Student: The target is a response regulator from Gammaproteobacteria: MTETSKPLVLCVDDESNILKALQRLFIHQGVQLLLADSGAKALELMQQHRVNLIISDMRMPGMSGAEFLAQAEQLQPDAYRILMSGYSDVASTASAKNLGKIHHYIQKPWDNQQLLAAVADGLAQCSSGTPKQATYSENRE

The starting minibinder is: SLYYYISEPQFKNQIEATEVGLKAVEEKPDSPENKKILEDIEKDMKEFKKRLKKKNPELWKRVKEEYKKEYKRFKKVKKKYKKRIKKLKQ

Tutor: Every structure and binding outcome here is a computational prediction, and none comes from an assay.

Student: Which way does predicted affinity move with the binder mutations Q14E and D44N?

Tutor: Sharply downward, with no reliable pose. Q14, in the binder's first helix, lies against target N17. D44, in the second, forms salt bridges with target K20 and R24. Asparagine lacks that negative charge, a plausible cost, though Q14E may contribute. The starting design remains our template, the best so far.

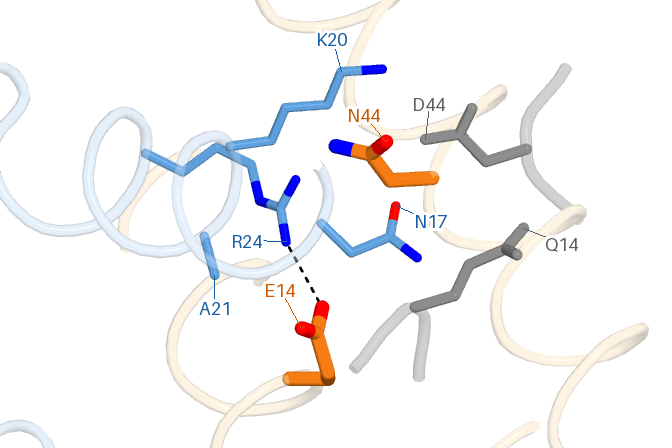
D44N and Q14E near target N17, K20, A21 and R24, with old side chains gray, new ones orange and target residues blue. The close-ups each come from a single predicted structure, whose polar contacts are dashed; a bond that most other predictions lack is treated as absent in the text.

Student: True or false: T18A, K23T and K49A together are predicted to favor binding.

Tutor: False; they strongly disfavor it, leaving the pose uncertain. In the template, T18 only grazes target R24, and neither lysine makes lasting contact, so the contacts don't explain this loss.

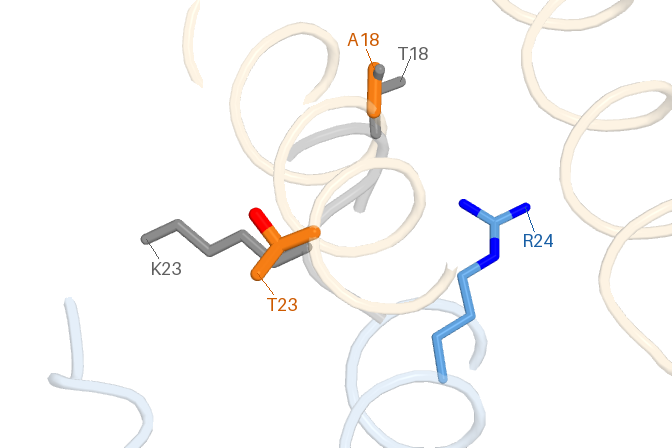
T18A and K23T overlaid on the template's pose, with target R24.

Student: Are Q10I, E16D and D44Y an upgrade for modelled binding?

Tutor: No, a major downgrade, without a dependable pose. Q10 hardly meets the target, but E16 pairs with target R140. Aspartate shortens its reach, while tyrosine removes the charge facing target K20 and R24. Either could matter.

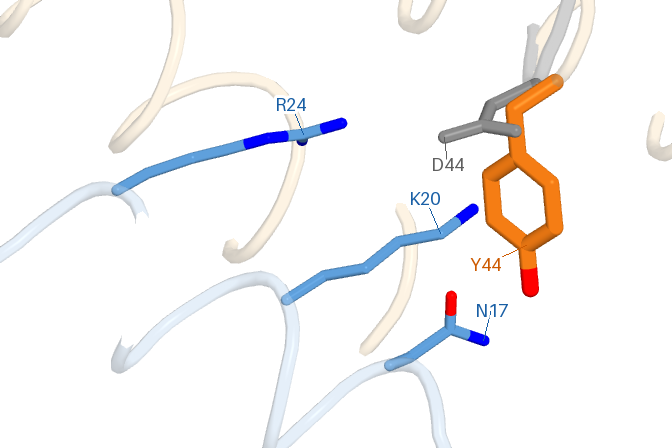
D44Y overlaid on the template's pose, near target N17, K20 and R24.

Student: Does predicted binding survive E16Q and K23T?

Tutor: Yes, essentially intact. Q16 gives up the salt bridge to target R140, rests against target P109 and W110, and hydrogen-bonds to the W110 backbone. Binder N13 and Q14 also gain hydrogen bonds, so the exchange may balance out. Position 23 stays out of contact, and the template is unchanged.

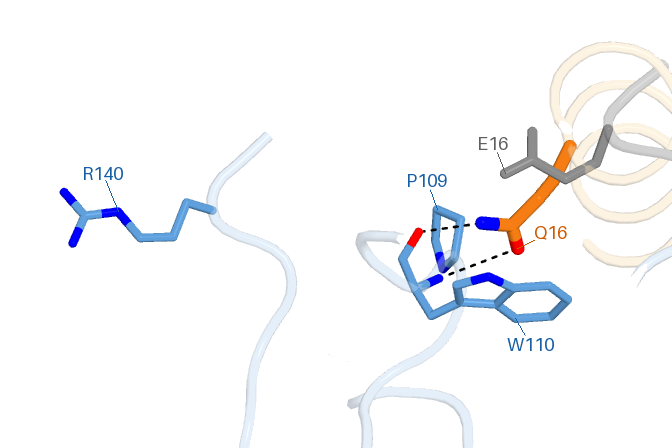
E16Q with target P109, W110 and R140.

Student: Where do Q14T and A17L take the computed affinity?

Tutor: Far down, and no clear pose emerges. Binder A17 nestles against target K20 and A21, its backbone hydrogen-bonding to R24. Leucine may be too large there, although threonine could also disturb the contact with target N17.

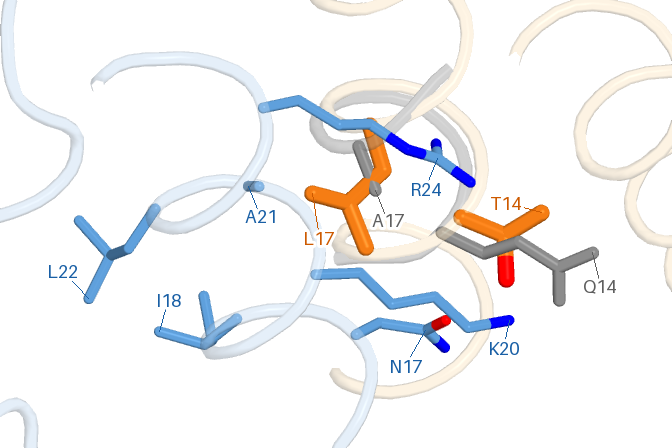
A17L and Q14T overlaid on the template's pose, near target N17, K20, A21 and R24.

Student: True or false: Q10D, V20A and D40E should favor binding in the model.

Tutor: False; predicted binding suffers badly, and the placement is unreliable. V20 sits against target R24 and L25, and alanine offers less hydrophobic surface. Q10 and D40 only brush the target. We can't separate the three effects.

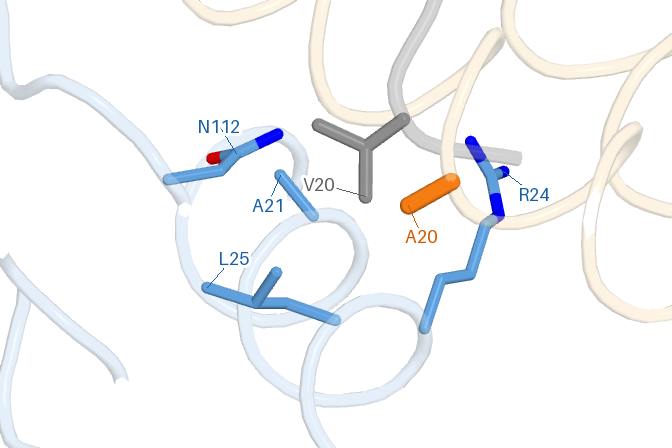
V20A with target A21, R24, L25 and N112.

Student: Do A17Y, K28N and D44H make a predicted upgrade?

Tutor: No, a steep downgrade, with no trustworthy pose. Tyrosine may crowd position 17, histidine removes the negative charge at 44, and asparagine shortens the loop lysine that lies against target H28.

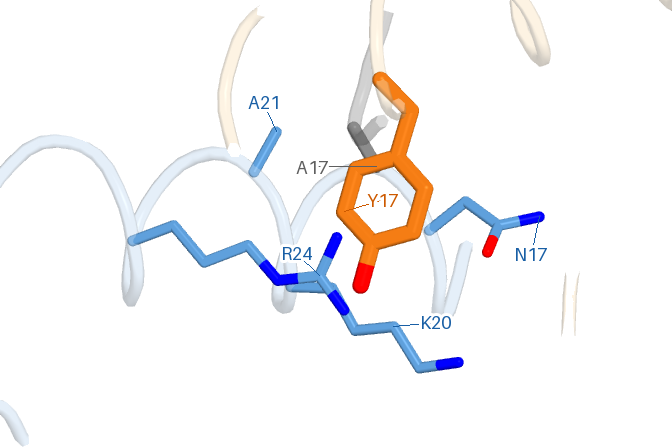
A17Y overlaid on the template's pose, near target N17, K20, A21 and R24.

Student: Does modelled binding come through E16Q and E27A intact?

Tutor: Yes, it is about the same, so we keep the template. Q16 again trades target R140 for packing and a backbone hydrogen bond at W110. Position 27 has no steady contact either way. The R140 salt bridge looks replaceable.

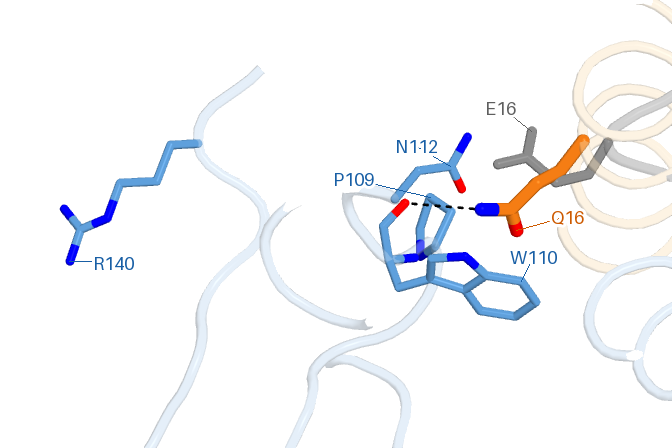
E16Q with target P109, W110, N112 and R140.

Student: In which direction do Y3F and A17F push predicted affinity?

Tutor: Steeply downward, with the pose unresolved. Y3 makes no regular contact, so suspicion falls on the phenylalanine facing target K20 and A21. Leucine, tyrosine and phenylalanine at 17 all accompany losses, suggesting limited room, though none appears alone.

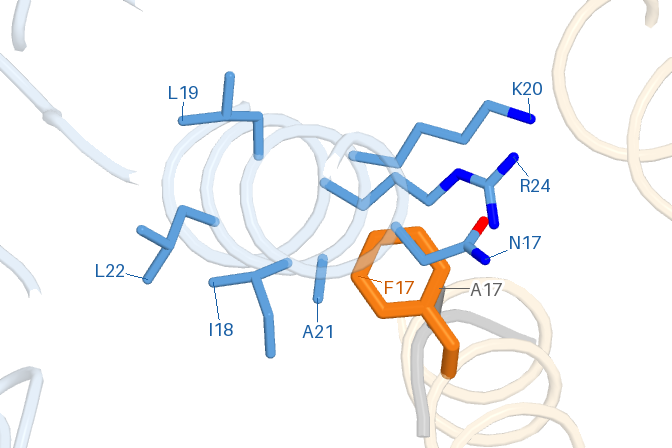
A17F overlaid on the template's pose, beside the target stretch from N17 to R24.

Student: True or false: V20G, D40E and D44E are expected to favor binding.

Tutor: True, and strongly. This becomes the template. The longer E40 forms a salt bridge with target R24, while E44 keeps the bridge to R24, gives up K20 and lies against target N17. G20 only skims target R24, L25 and N112.

The pose also shifts. Binder K12 and N13 settle against target P109, and N13 hydrogen-bonds to the W110 backbone, while contacts with target I18 and A21 are lost. Removing valine may allow this reseating, but no single mutation earns the credit: D40E also appears in the earlier loss with V20A and Q10D.

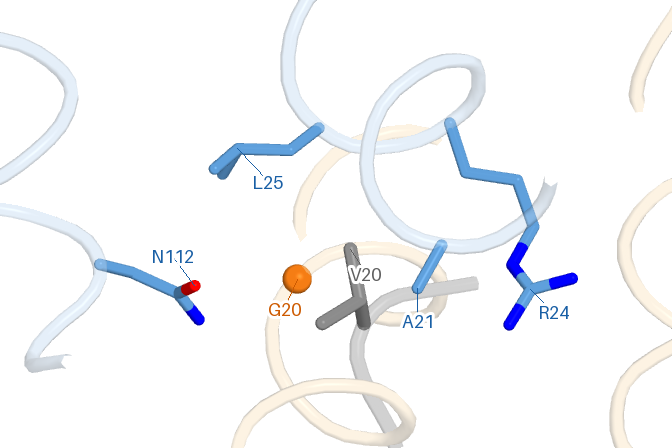
V20G with target A21, R24, L25 and N112.

Student: Are E33R, E40Q and E44H an upgrade on that template's predicted binding?

Tutor: No, a severe downgrade, lacking a credible pose. Both acids that pair with target R24 disappear, the likeliest cause. Arginine also reverses the charge at 33, which rests against target I27.

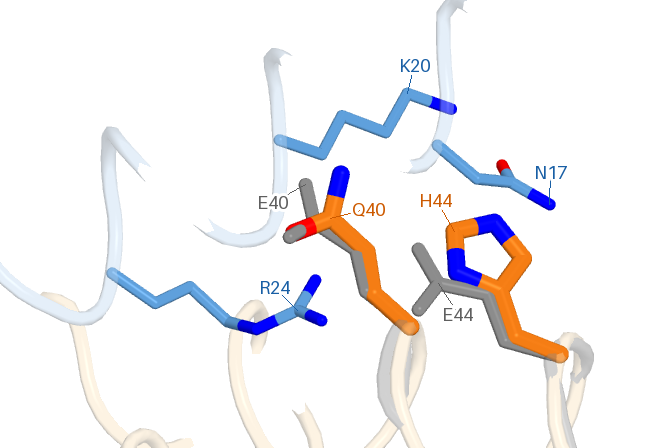
E44H and E40Q overlaid on the template's pose, near target N17, K20 and R24.

Student: Does computed binding withstand K12F and I41M?

Tutor: No, it weakens greatly, and the pose is doubtful. K12 rests on target P109 and I41 on target R24. A rigid ring and a flexible, unbranched methionine may fit those surfaces less well, but the contacts don't single out either.

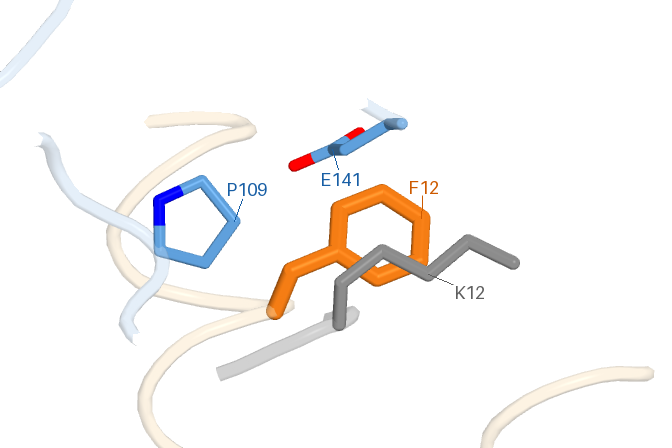
K12F with target P109 and E141.

Student: How does predicted affinity move with E16K, G20E and K28S?

Tutor: Far downward. The template's E16 lies along target W110, D111 and N112, hydrogen-bonding to N112. K16 keeps W110 and a bond to N112 but loses the backbone bonds. E20 presses against target A21 and R24 and bonds to N112, while S28 still meets target H28. Binder K12 and N13 lose their hold on target P109 and W110. Perhaps filling the space at 20 displaces the helix, costing more than the new contacts return.

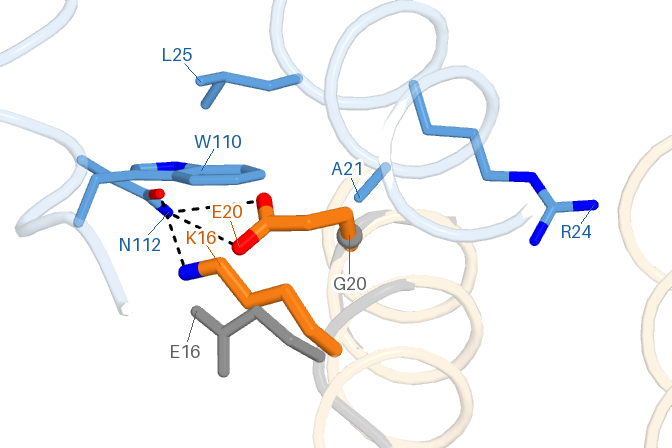
E16K and G20E, with the old binder overlaid on the new pose, near target A21, R24, L25, W110 and N112.

Student: True or false: the predictions favor binding with S1A, P9L and S31T.

Tutor: False; they heavily disfavor it and give no firm pose. S1 lies against target E15, while P9 and S31 just graze target P109 and H28. Such light contacts don't account for so large a drop.

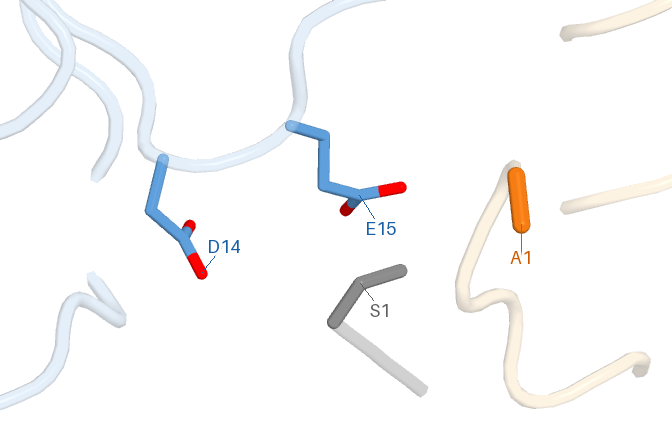
S1A overlaid on the template's pose, near target D14 and E15.

Student: Would E16P and A24V be an upgrade in modelled binding?

Tutor: No, a large downgrade, with no convincing placement. Proline can distort a helix and cannot reproduce E16's side-chain hydrogen bonds to target N112. Valine adds bulk where A24's backbone bonds to target H28. Both could hurt.

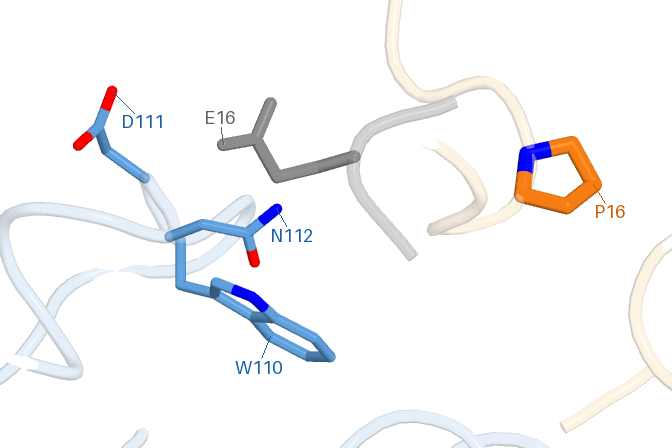
E16P overlaid on the template's pose, near target W110, D111 and N112.

Student: Does predicted binding hold up with E16Y and E44L?

Tutor: No, it falls sharply, and no pose is secure. Leucine cannot form E44's salt bridge to target R24, and tyrosine may be too bulky to take over E16's bonds to target N112.

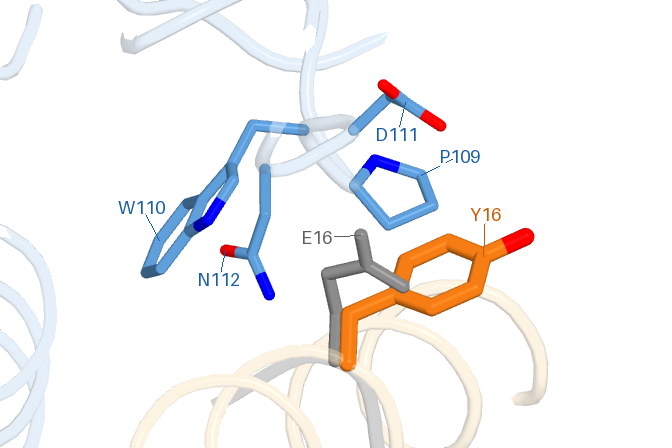
E16Y overlaid on the template's pose, near target P109, W110, D111 and N112.

Student: Which way do L2N and E16Q move predicted affinity?

Tutor: Clearly upward, making this the template. Position 2 has no steady contact before or after. Q16 loses the bond to target N112's side chain, but keeps the backbone hydrogen bonds and the packing along W110 to N112. It also removes a negative charge close to target D111. That relief could explain why E16Q accompanies a gain here but not in the earlier pose, where E16 pairs with R140. L2N may still contribute.

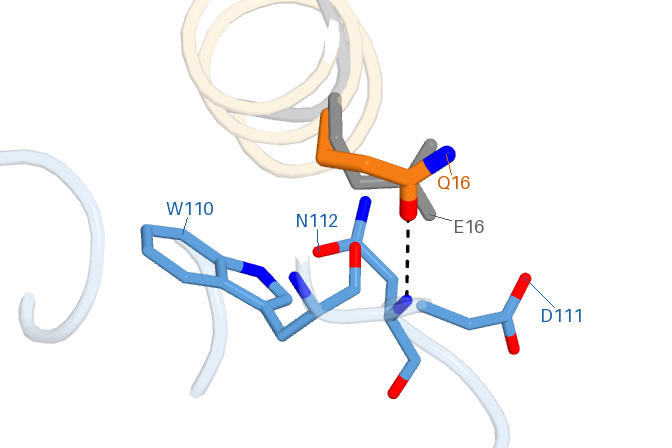
E16Q with target W110, D111 and N112.

Student: Which design is best overall?

Tutor: This one, carrying L2N, E16Q, V20G, D40E and D44E. Its predicted binding is far better than the starting design's, and its interface is modelled with confidence.

Its sequence is: SNYYYISEPQFKNQIQATEGGLKAVEEKPDSPENKKILEEIEKEMKEFKKRLKKKNPELWKRVKEEYKKEYKRFKKVKKKYKKRIKKLKQ

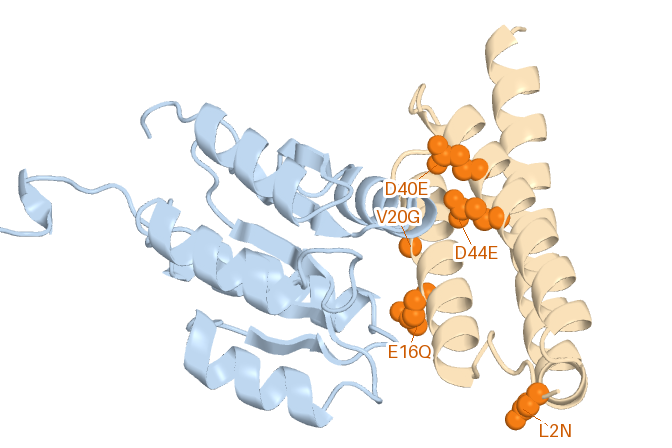
The final complex, with the target pale blue, the binder pale orange and side chains that differ from the start as orange spheres.

Student: What does this target want from a binder?

Tutor: The predictions favor glutamates at binder positions 40 and 44 to pair with target R24, with hydrophobic I37 and I41 packed against that arginine. Along target P109 to N112, they favor P9 and K12 for packing, N13 for hydrogen bonding, and a neutral, polar glutamine at 16 beside D111. Binder A24, E27 and K28 meet target H28, and E33 meets target I27.

They also favor keeping the first helix's face small, with alanine at 17 and glycine at 20. They disfavor bulk there, loss of the acids facing R24, and proline, tyrosine or lysine at 16. Since every round combines mutations, these preferences remain inferences.